Student: The site on this archaeal NrdH-redoxin mixes greasy helix side chains with polar groups and loop backbone. How does an antibody Fv cover the first while finding hydrogen-bond partners for the rest?

The target is: MKILLYASPSDPWSDKAAKWLKKNKVEFEYLDVMDNHKLWIEVISKSNQLSTPVFDIDGKILVGFDEAQLSAVLT

The starting Fv is: VH: QVQLLQSGAELVRPGASVTLSCKASGYDIAKHFMHWVKQTPVRGLDWIGAFYLEEDFTASNQKVKGRAILTADKSSSTAYMELRSLTSEDSAVYYCTRGFFDFDSAVWGTGTTVTVSS VL: DVLMTQTPLSLPVSLGGQASISCRSSQSLLFTPDSSLLEWYLQKPGQSPKLLIYKASNRASGVPDRFSGSGSGTDFTLKISRVETEDLGVYYCFQLNILPFTFGGGTKLEIK

Folding the sequences together gives this model.
Amino acid sequence: MKILLYASPSDPWSDKAAKWLKKNKVEFEYLDVMDNHKLWIEVISKSNQLSTPVFDIDGKILVGFDEAQLSAVLT
Amino acid sequence: QVQLLQSGAELVRPGASVTLSCKASGYDIAKHFMHWVKQTPVRGLDWIGAFYLEEDFTASNQKVKGRAILTADKSSSTAYMELRSLTSEDSAVYYCTRGFFDFDSAVWGTGTTVTVSS
Amino acid sequence: DVLMTQTPLSLPVSLGGQASISCRSSQSLLFTPDSSLLEWYLQKPGQSPKLLIYKASNRASGVPDRFSGSGSGTDFTLKISRVETEDLGVYYCFQLNILPFTFGGGTKLEIK
């Protein structure tokens, strides 16, 4: 399972998302979108918007941090 | 020293196509977004679309999807917008800009007036 | 599409007075808690648009400190203190968070 987290370092929701994944022992790649045009293109292409966090879980895109939604996809 | 030089005014007939050019100098056109913006007196400013050459990324407004083709040529440092199937509603001033995602480094072209008349 | 509502459409002010322009988006423009992807532009007669404010509150280089932007999420304000004749033109807000990117309808600043 490949999990990408598009995040902003100062965003509390991105921080909560990263901490939740670590607490649940989920491996993921943290992608800092600040000042990185390539990652902006990835986020826009996948989610049609730039607000973080955005999850890509084996191609399934989740916008925002929602624990119930994340748990459902990861089980 | 960053500049965007736009092509001259165009007078075209309904149903025709036009290609507008935007020559960039002072930076690498492939590593920045280029946007196109339409301006009319009635509607003001409308975002048409954007591309990012290095990543082969394009996005466009649904209002012009299929009629507006955004391209660029790195060797000539020139961005292009082809607008097809013109109507009188396409009569406008069109701007290219490296603005938006470059924030404080924003640069705008001087605009190209397109007049569609029979 | 995100609707950007600017008020007022026309704003007459006295020289040296204050101006306040409102921009409201139909959806949140937050990029981070500290920034919203909202820009303010001024287009003077016969000129291309010029960036005044980026990320809702940051003044672009060369913009006088009498221009200030504020707001977050959906409600934004551009304030101009000590209005000068060079401030004449049309002001636009622009959101660049959600595709398609959209402008407000504009506010024409008129010097009385």

Tutor: We can take it substitution by substitution. All structures and outcomes here are computed, with no experimental check. Numbering runs sequentially along each chain, and residues without a VH or VL label belong to the target.

Student: VH F33 in CDR-H1 rests on target I41, and VL I98 in CDR-L3 on Q49. Would swapping the starting design for VH F33->Y + VL I98->S improve our hit?

Tutor: No, it is a predicted setback, so the starting design remains the current lead. The variant has no reliable pose. A hydroxyl beside greasy I41 could be costly, as could shrinking the isoleucine, but the effects can't be separated.

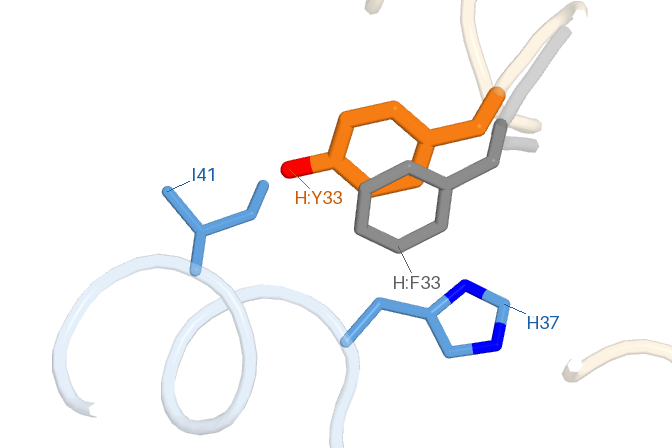
VH F33->Y near target H37 and I41, overlaid on the earlier pose, with the old side chain gray, the new one orange and target residues blue. In every panel, a dashed line is a polar contact in that particular model; a bond that most other predictions lack is treated as absent in the text.

Student: VH F103 in CDR-H3 lies against target W40. How is binding affected by VH F103->W?

Tutor: Positively, in the prediction, and this becomes the current lead. The tryptophan still meets W40, and its broader ring plausibly covers that aromatic surface better.

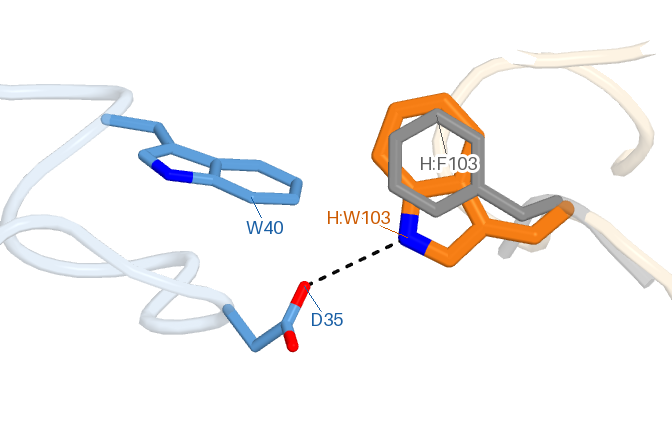
VH F103->W with target D35 and W40.

Student: VL I98 touches Q49, while VL L99 contacts I44 and N48 and hydrogen-bonds to N48 through its backbone. Would VL I98->P + VL L99->F be a step backward?

Tutor: Yes, predicted binding worsens greatly, and we keep the current lead. No dependable pose emerges. Proline may distort this backbone-pairing stretch, or phenylalanine may crowd it.

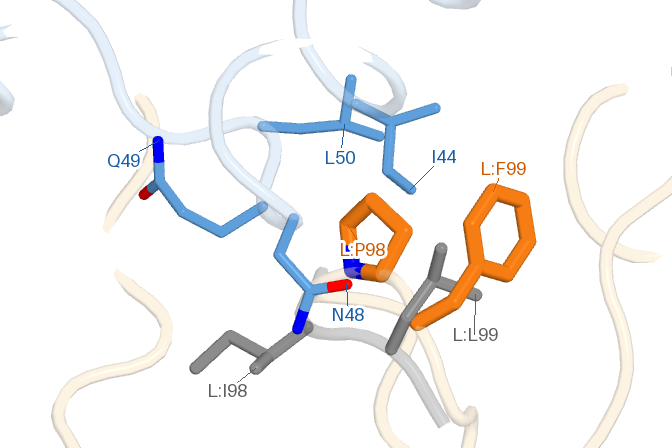
VL I98->P + VL L99->F, overlaid on the earlier pose, with target I44, N48, Q49 and L50.

Student: VL F31 in CDR-L1 nestles among target V33, M34, W40 and L50. Does VL F31->M improve, impair or maintain binding?

Tutor: It likely impairs it severely, so it is dropped. Methionine finds no consistent contact, and VL T32, VL P33 and VL I98 lose their hold on M34, S10 and Q49, respectively. A flexible, unbranched chain may anchor the loop poorly.

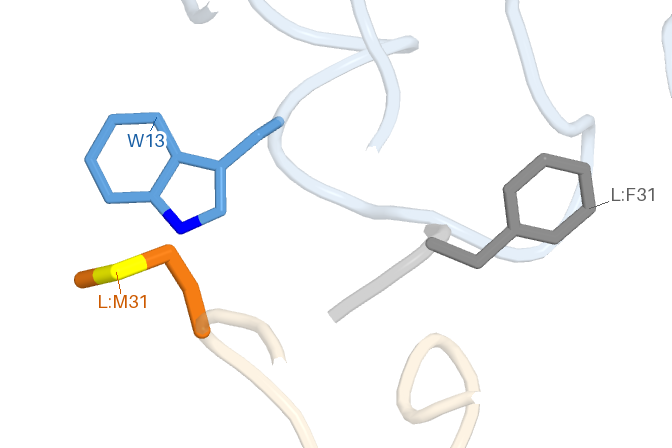
VL F31->M with target W13, the old binder overlaid on the new pose.

Student: VL N97 in CDR-L3 hydrogen-bonds to the L50 backbone and to S51. Does VL N97->D improve binding, or is it a liability?

Tutor: It's a predicted liability, and asparagine stays. Aspartate keeps those bonds and adds one to the S51 backbone, though VL F31 loses V33. The likely cost is stripping water from a charged group, which hydrogen bonds may not repay.

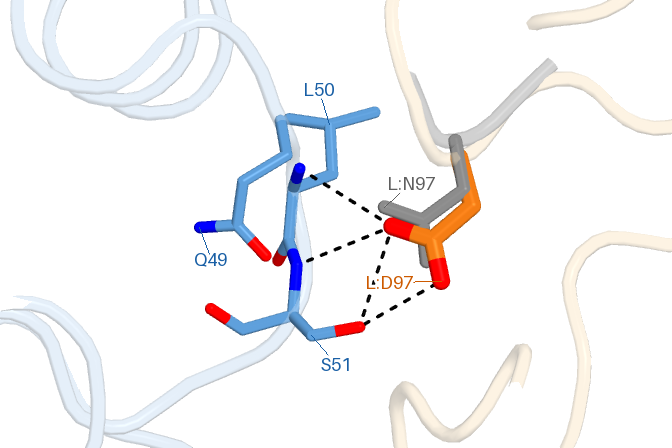
VL N97->D with target Q49, L50 and S51.

Student: VH F33 now touches H37 and I41, and VH E55 in CDR-H2 touches K38 and I41. How would you categorise VH F33->L + VH E55->Y for affinity?

Tutor: As affinity-enhancing in the model, and both enter the current lead. The leucine makes no lasting contact, while the tyrosine spans H37, K38 and I41. VH F100 gains L50 and VH F101 gains H37, although VL T32 and VL P33 let go of M34 and S10. A ring may suit this helix face better than a carboxylate, but either substitution could contribute.

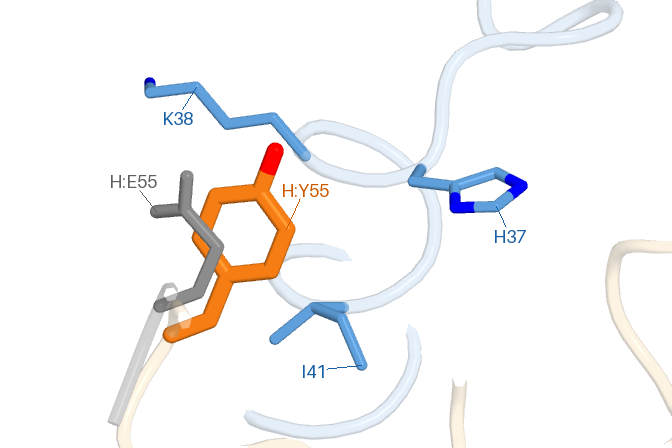
VH E55->Y with target H37, K38 and I41.

Student: VH F101 in CDR-H3 sits against H37, W40 and I41. Would swapping the current lead for VH F101->L improve our hit?

Tutor: No, the model calls it a lateral change, so phenylalanine stays. Leucine keeps H37 and W40 but misses I41, suggesting that a smaller hydrophobe can do most of this job.

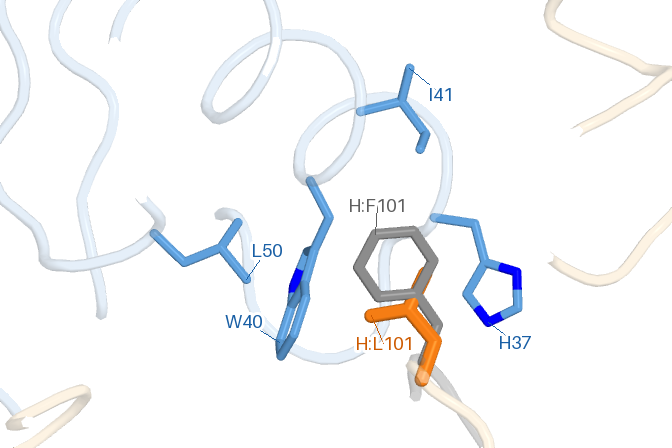
VH F101->L with target H37, W40, I41 and L50.

Student: Back to VL L99, which contacts I44 and bonds to N48. How is binding affected by VL L99->Q?

Tutor: Very negatively, by prediction, and the current lead stands. Glutamine retains the contacts and even adds a hydrogen bond to N48. Presumably that cannot compensate for placing a polar amide against hydrophobic I44.

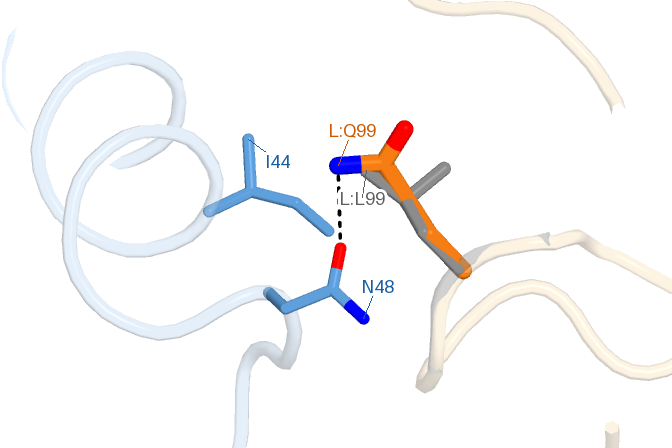
VL L99->Q with target I44 and N48.

Student: VH Y55 lies across H37, K38 and I41. Would VH Y55->S be a step backward?

Tutor: Yes, computed binding falls sharply, so tyrosine stays. Serine only grazes I41, VH Y52 loses its packing and hydrogen bond with H37, and VL N97 loses a bond to S51. The ring appears to cover the helix and steady other contacts too.

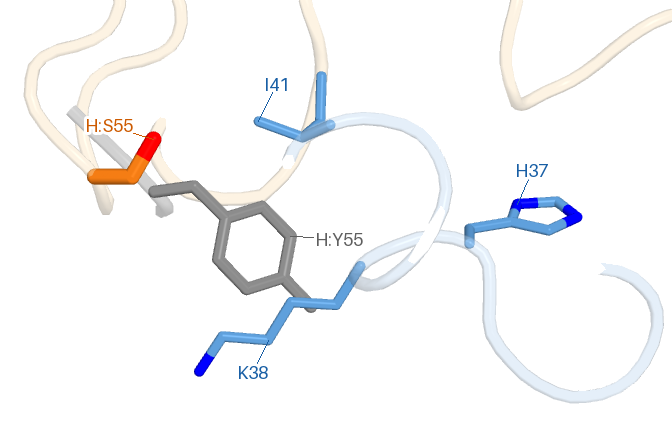
VH Y55->S with target H37, K38 and I41.

Student: Again at VL L99, beside I44 and N48, do you estimate that VL L99->M improves, impairs or maintains binding?

Tutor: It likely impairs it, and leucine is retained. Methionine makes the same contacts and backbone bonds, so those don't explain the loss. Taken with glutamine, it suggests that leucine's branched shape matters as well as its greasiness.

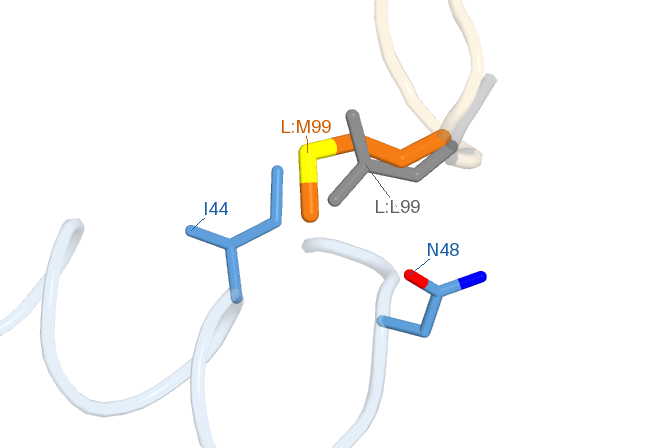
VL L99->M with target I44 and N48.

Student: VH F57 in CDR-H2 covers I41, I44 and S45. Is VH F57->W an improvement or a liability?

Tutor: Neither; it's predicted to be neutral and isn't carried forward. Tryptophan keeps both isoleucines and trades packing on S45 for a hydrogen bond. Covering the isoleucines seems to be the main task, and either ring manages it.

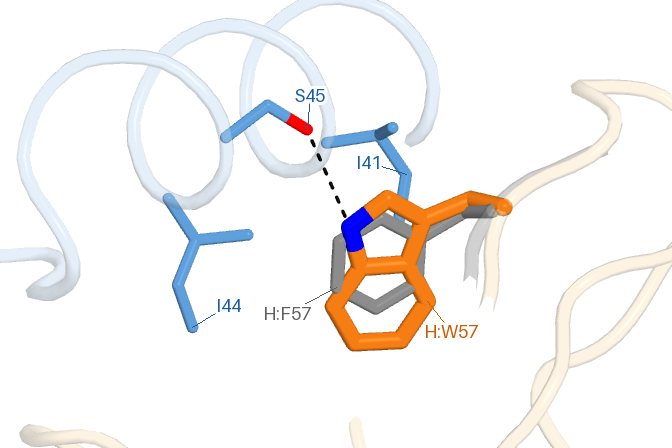
VH F57->W with target I41, I44 and S45.

Student: VL F31 currently touches M34, W40 and L50. Is VL F31->L affinity-enhancing, affinity-reducing or affinity-neutral?

Tutor: Affinity-neutral, as modelled, so the current lead is unchanged. Leucine retains only L50, so a ring is apparently not essential. Its branching may support the loop where methionine doesn't, though the two variants come from different leads.

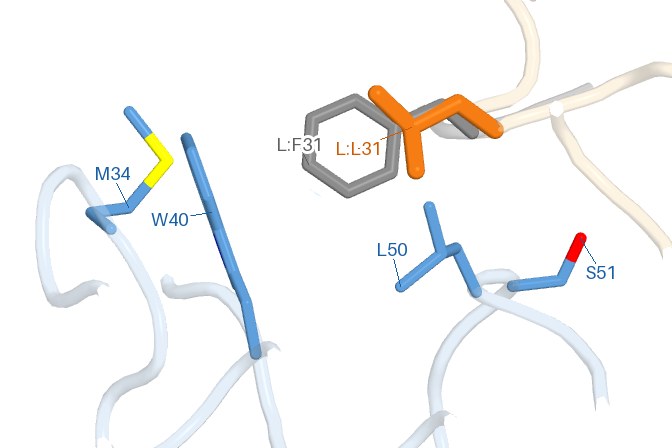
VL F31->L with target M34, W40, L50 and S51.

Student: VH Y52 in CDR-H2 hydrogen-bonds to H37 and contacts H37 and I41, while VH F101 meets H37, W40 and I41. Would switching to VH Y52->F + VH F101->Y improve our hit?

Tutor: No, that is a predicted setback, and we adopt neither. VH F52 keeps its packing but cannot make the hydrogen bond, and VH Y101 retains only H37. VH F100 also loses L50, and VL F31 loses W40. Removing a useful hydroxyl, adding one to a greasy cluster, or both could be responsible.

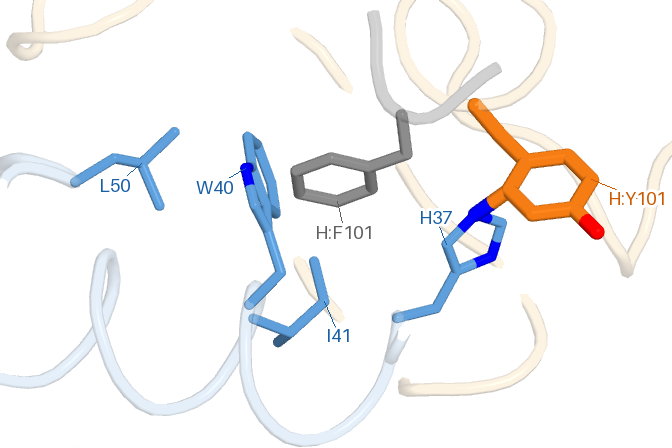
VH F101->Y with target H37, W40, I41 and L50.

Student: VL L37 in CDR-L1 touches L50. How is binding affected by VL L37->F?

Tutor: Favorably, in the model, making this the current lead. Phenylalanine reaches W40 as well as L50, probably filling the space between them better. VH D102 also gains a hydrogen bond to H37, while VL P33 slips off D11.

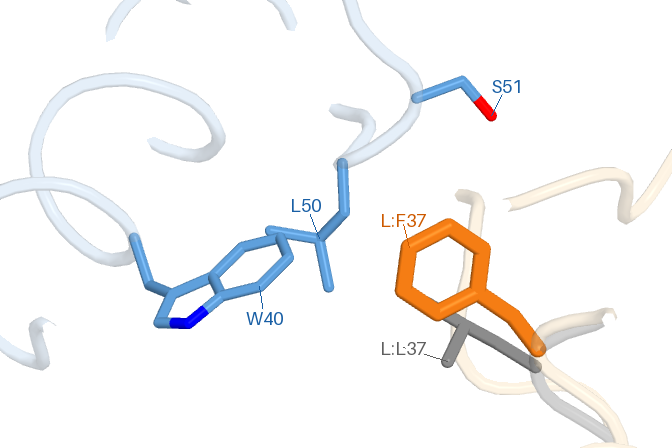
VL L37->F with target W40, L50 and S51.

Student: VH D102 in CDR-H3 now has that bond to H37. Would VH D102->E be a step backward?

Tutor: Yes, binding is expected to worsen, so aspartate stays. Glutamate loses the bond and hardly reaches H37. With the charge unchanged, the extra methylene probably misplaces the carboxylate.

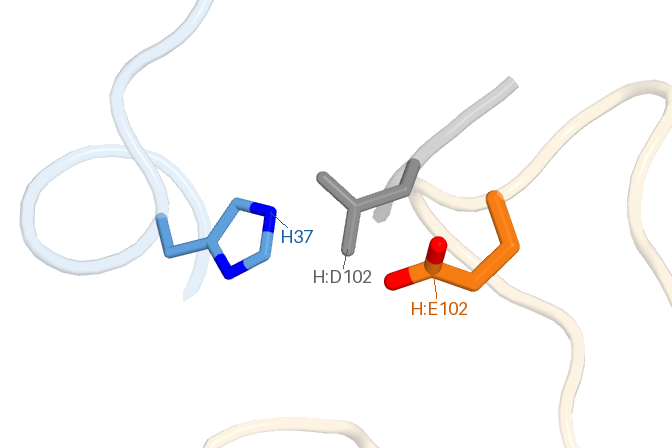
VH D102->E with target H37.

Student: VL F101 in CDR-L3 leans on I44. Does VL F101->G improve, impair or maintain binding?

Tutor: It likely impairs it greatly, and the current lead holds. The variant has no trustworthy pose. Glycine removes the ring against I44 and may also loosen the loop.

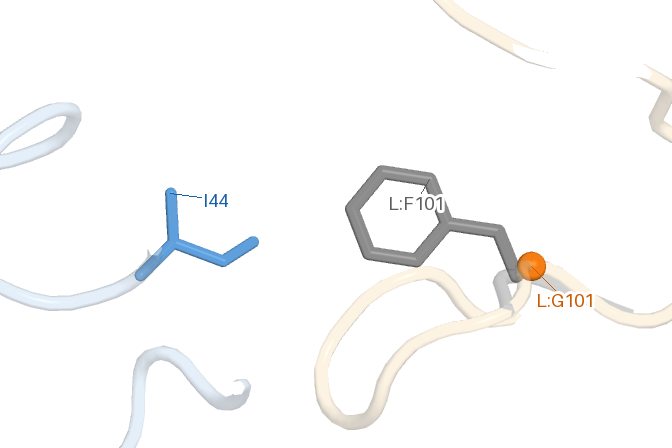
VL F101->G, overlaid on the earlier pose, with target I44.

Student: Which design comes out best overall?

Tutor: The one carrying VH F33->L + VH E55->Y + VH F103->W + VL L37->F. It is predicted to bind far better than the start, with a confidently modelled interface. VH W103 makes no clear target contact in that final model, so its role remains uncertain.

The sequence is: VH: QVQLLQSGAELVRPGASVTLSCKASGYDIAKHLMHWVKQTPVRGLDWIGAFYLEYDFTASNQKVKGRAILTADKSSSTAYMELRSLTSEDSAVYYCTRGFFDWDSAVWGTGTTVTVSS VL: DVLMTQTPLSLPVSLGGQASISCRSSQSLLFTPDSSFLEWYLQKPGQSPKLLIYKASNRASGVPDRFSGSGSGTDFTLKISRVETEDLGVYYCFQLNILPFTFGGGTKLEIK

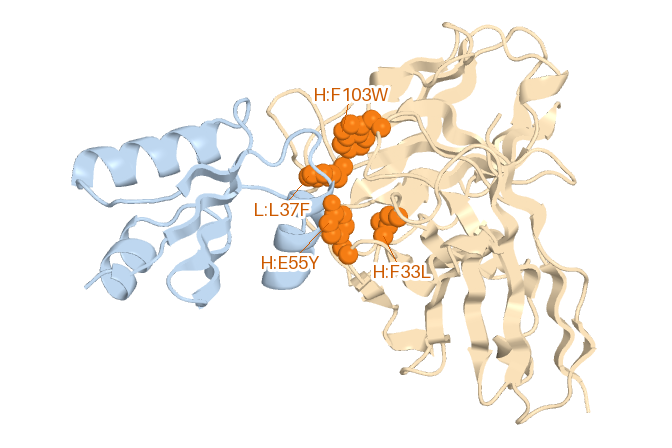
The whole final complex, with the target pale blue, the binder pale orange and side chains that differ from the start as orange spheres.

Student: So what does this target want from a binder?

Tutor: The predictions favor well-fitted hydrophobic cover on W40, I41, I44 and L50. That means rings at VH Y55, VH F57, VL F37 and VL F101, and leucine at VL 99. Tryptophan is preferred to phenylalanine at VH 103, while VH 101 and VL 31 accept phenylalanine or leucine.

They also favor precisely placed polar partners: VH Y52 and the short VH D102 for H37, neutral VL N97 for L50 and S51, and the VL L99 backbone for N48. They disfavor stripping the rings from VH 55 or VL 101, methionine at VL 31 or VL 99, and gaining a hydrogen bond at the price of a charge at VL 97 or a polar side chain against I44.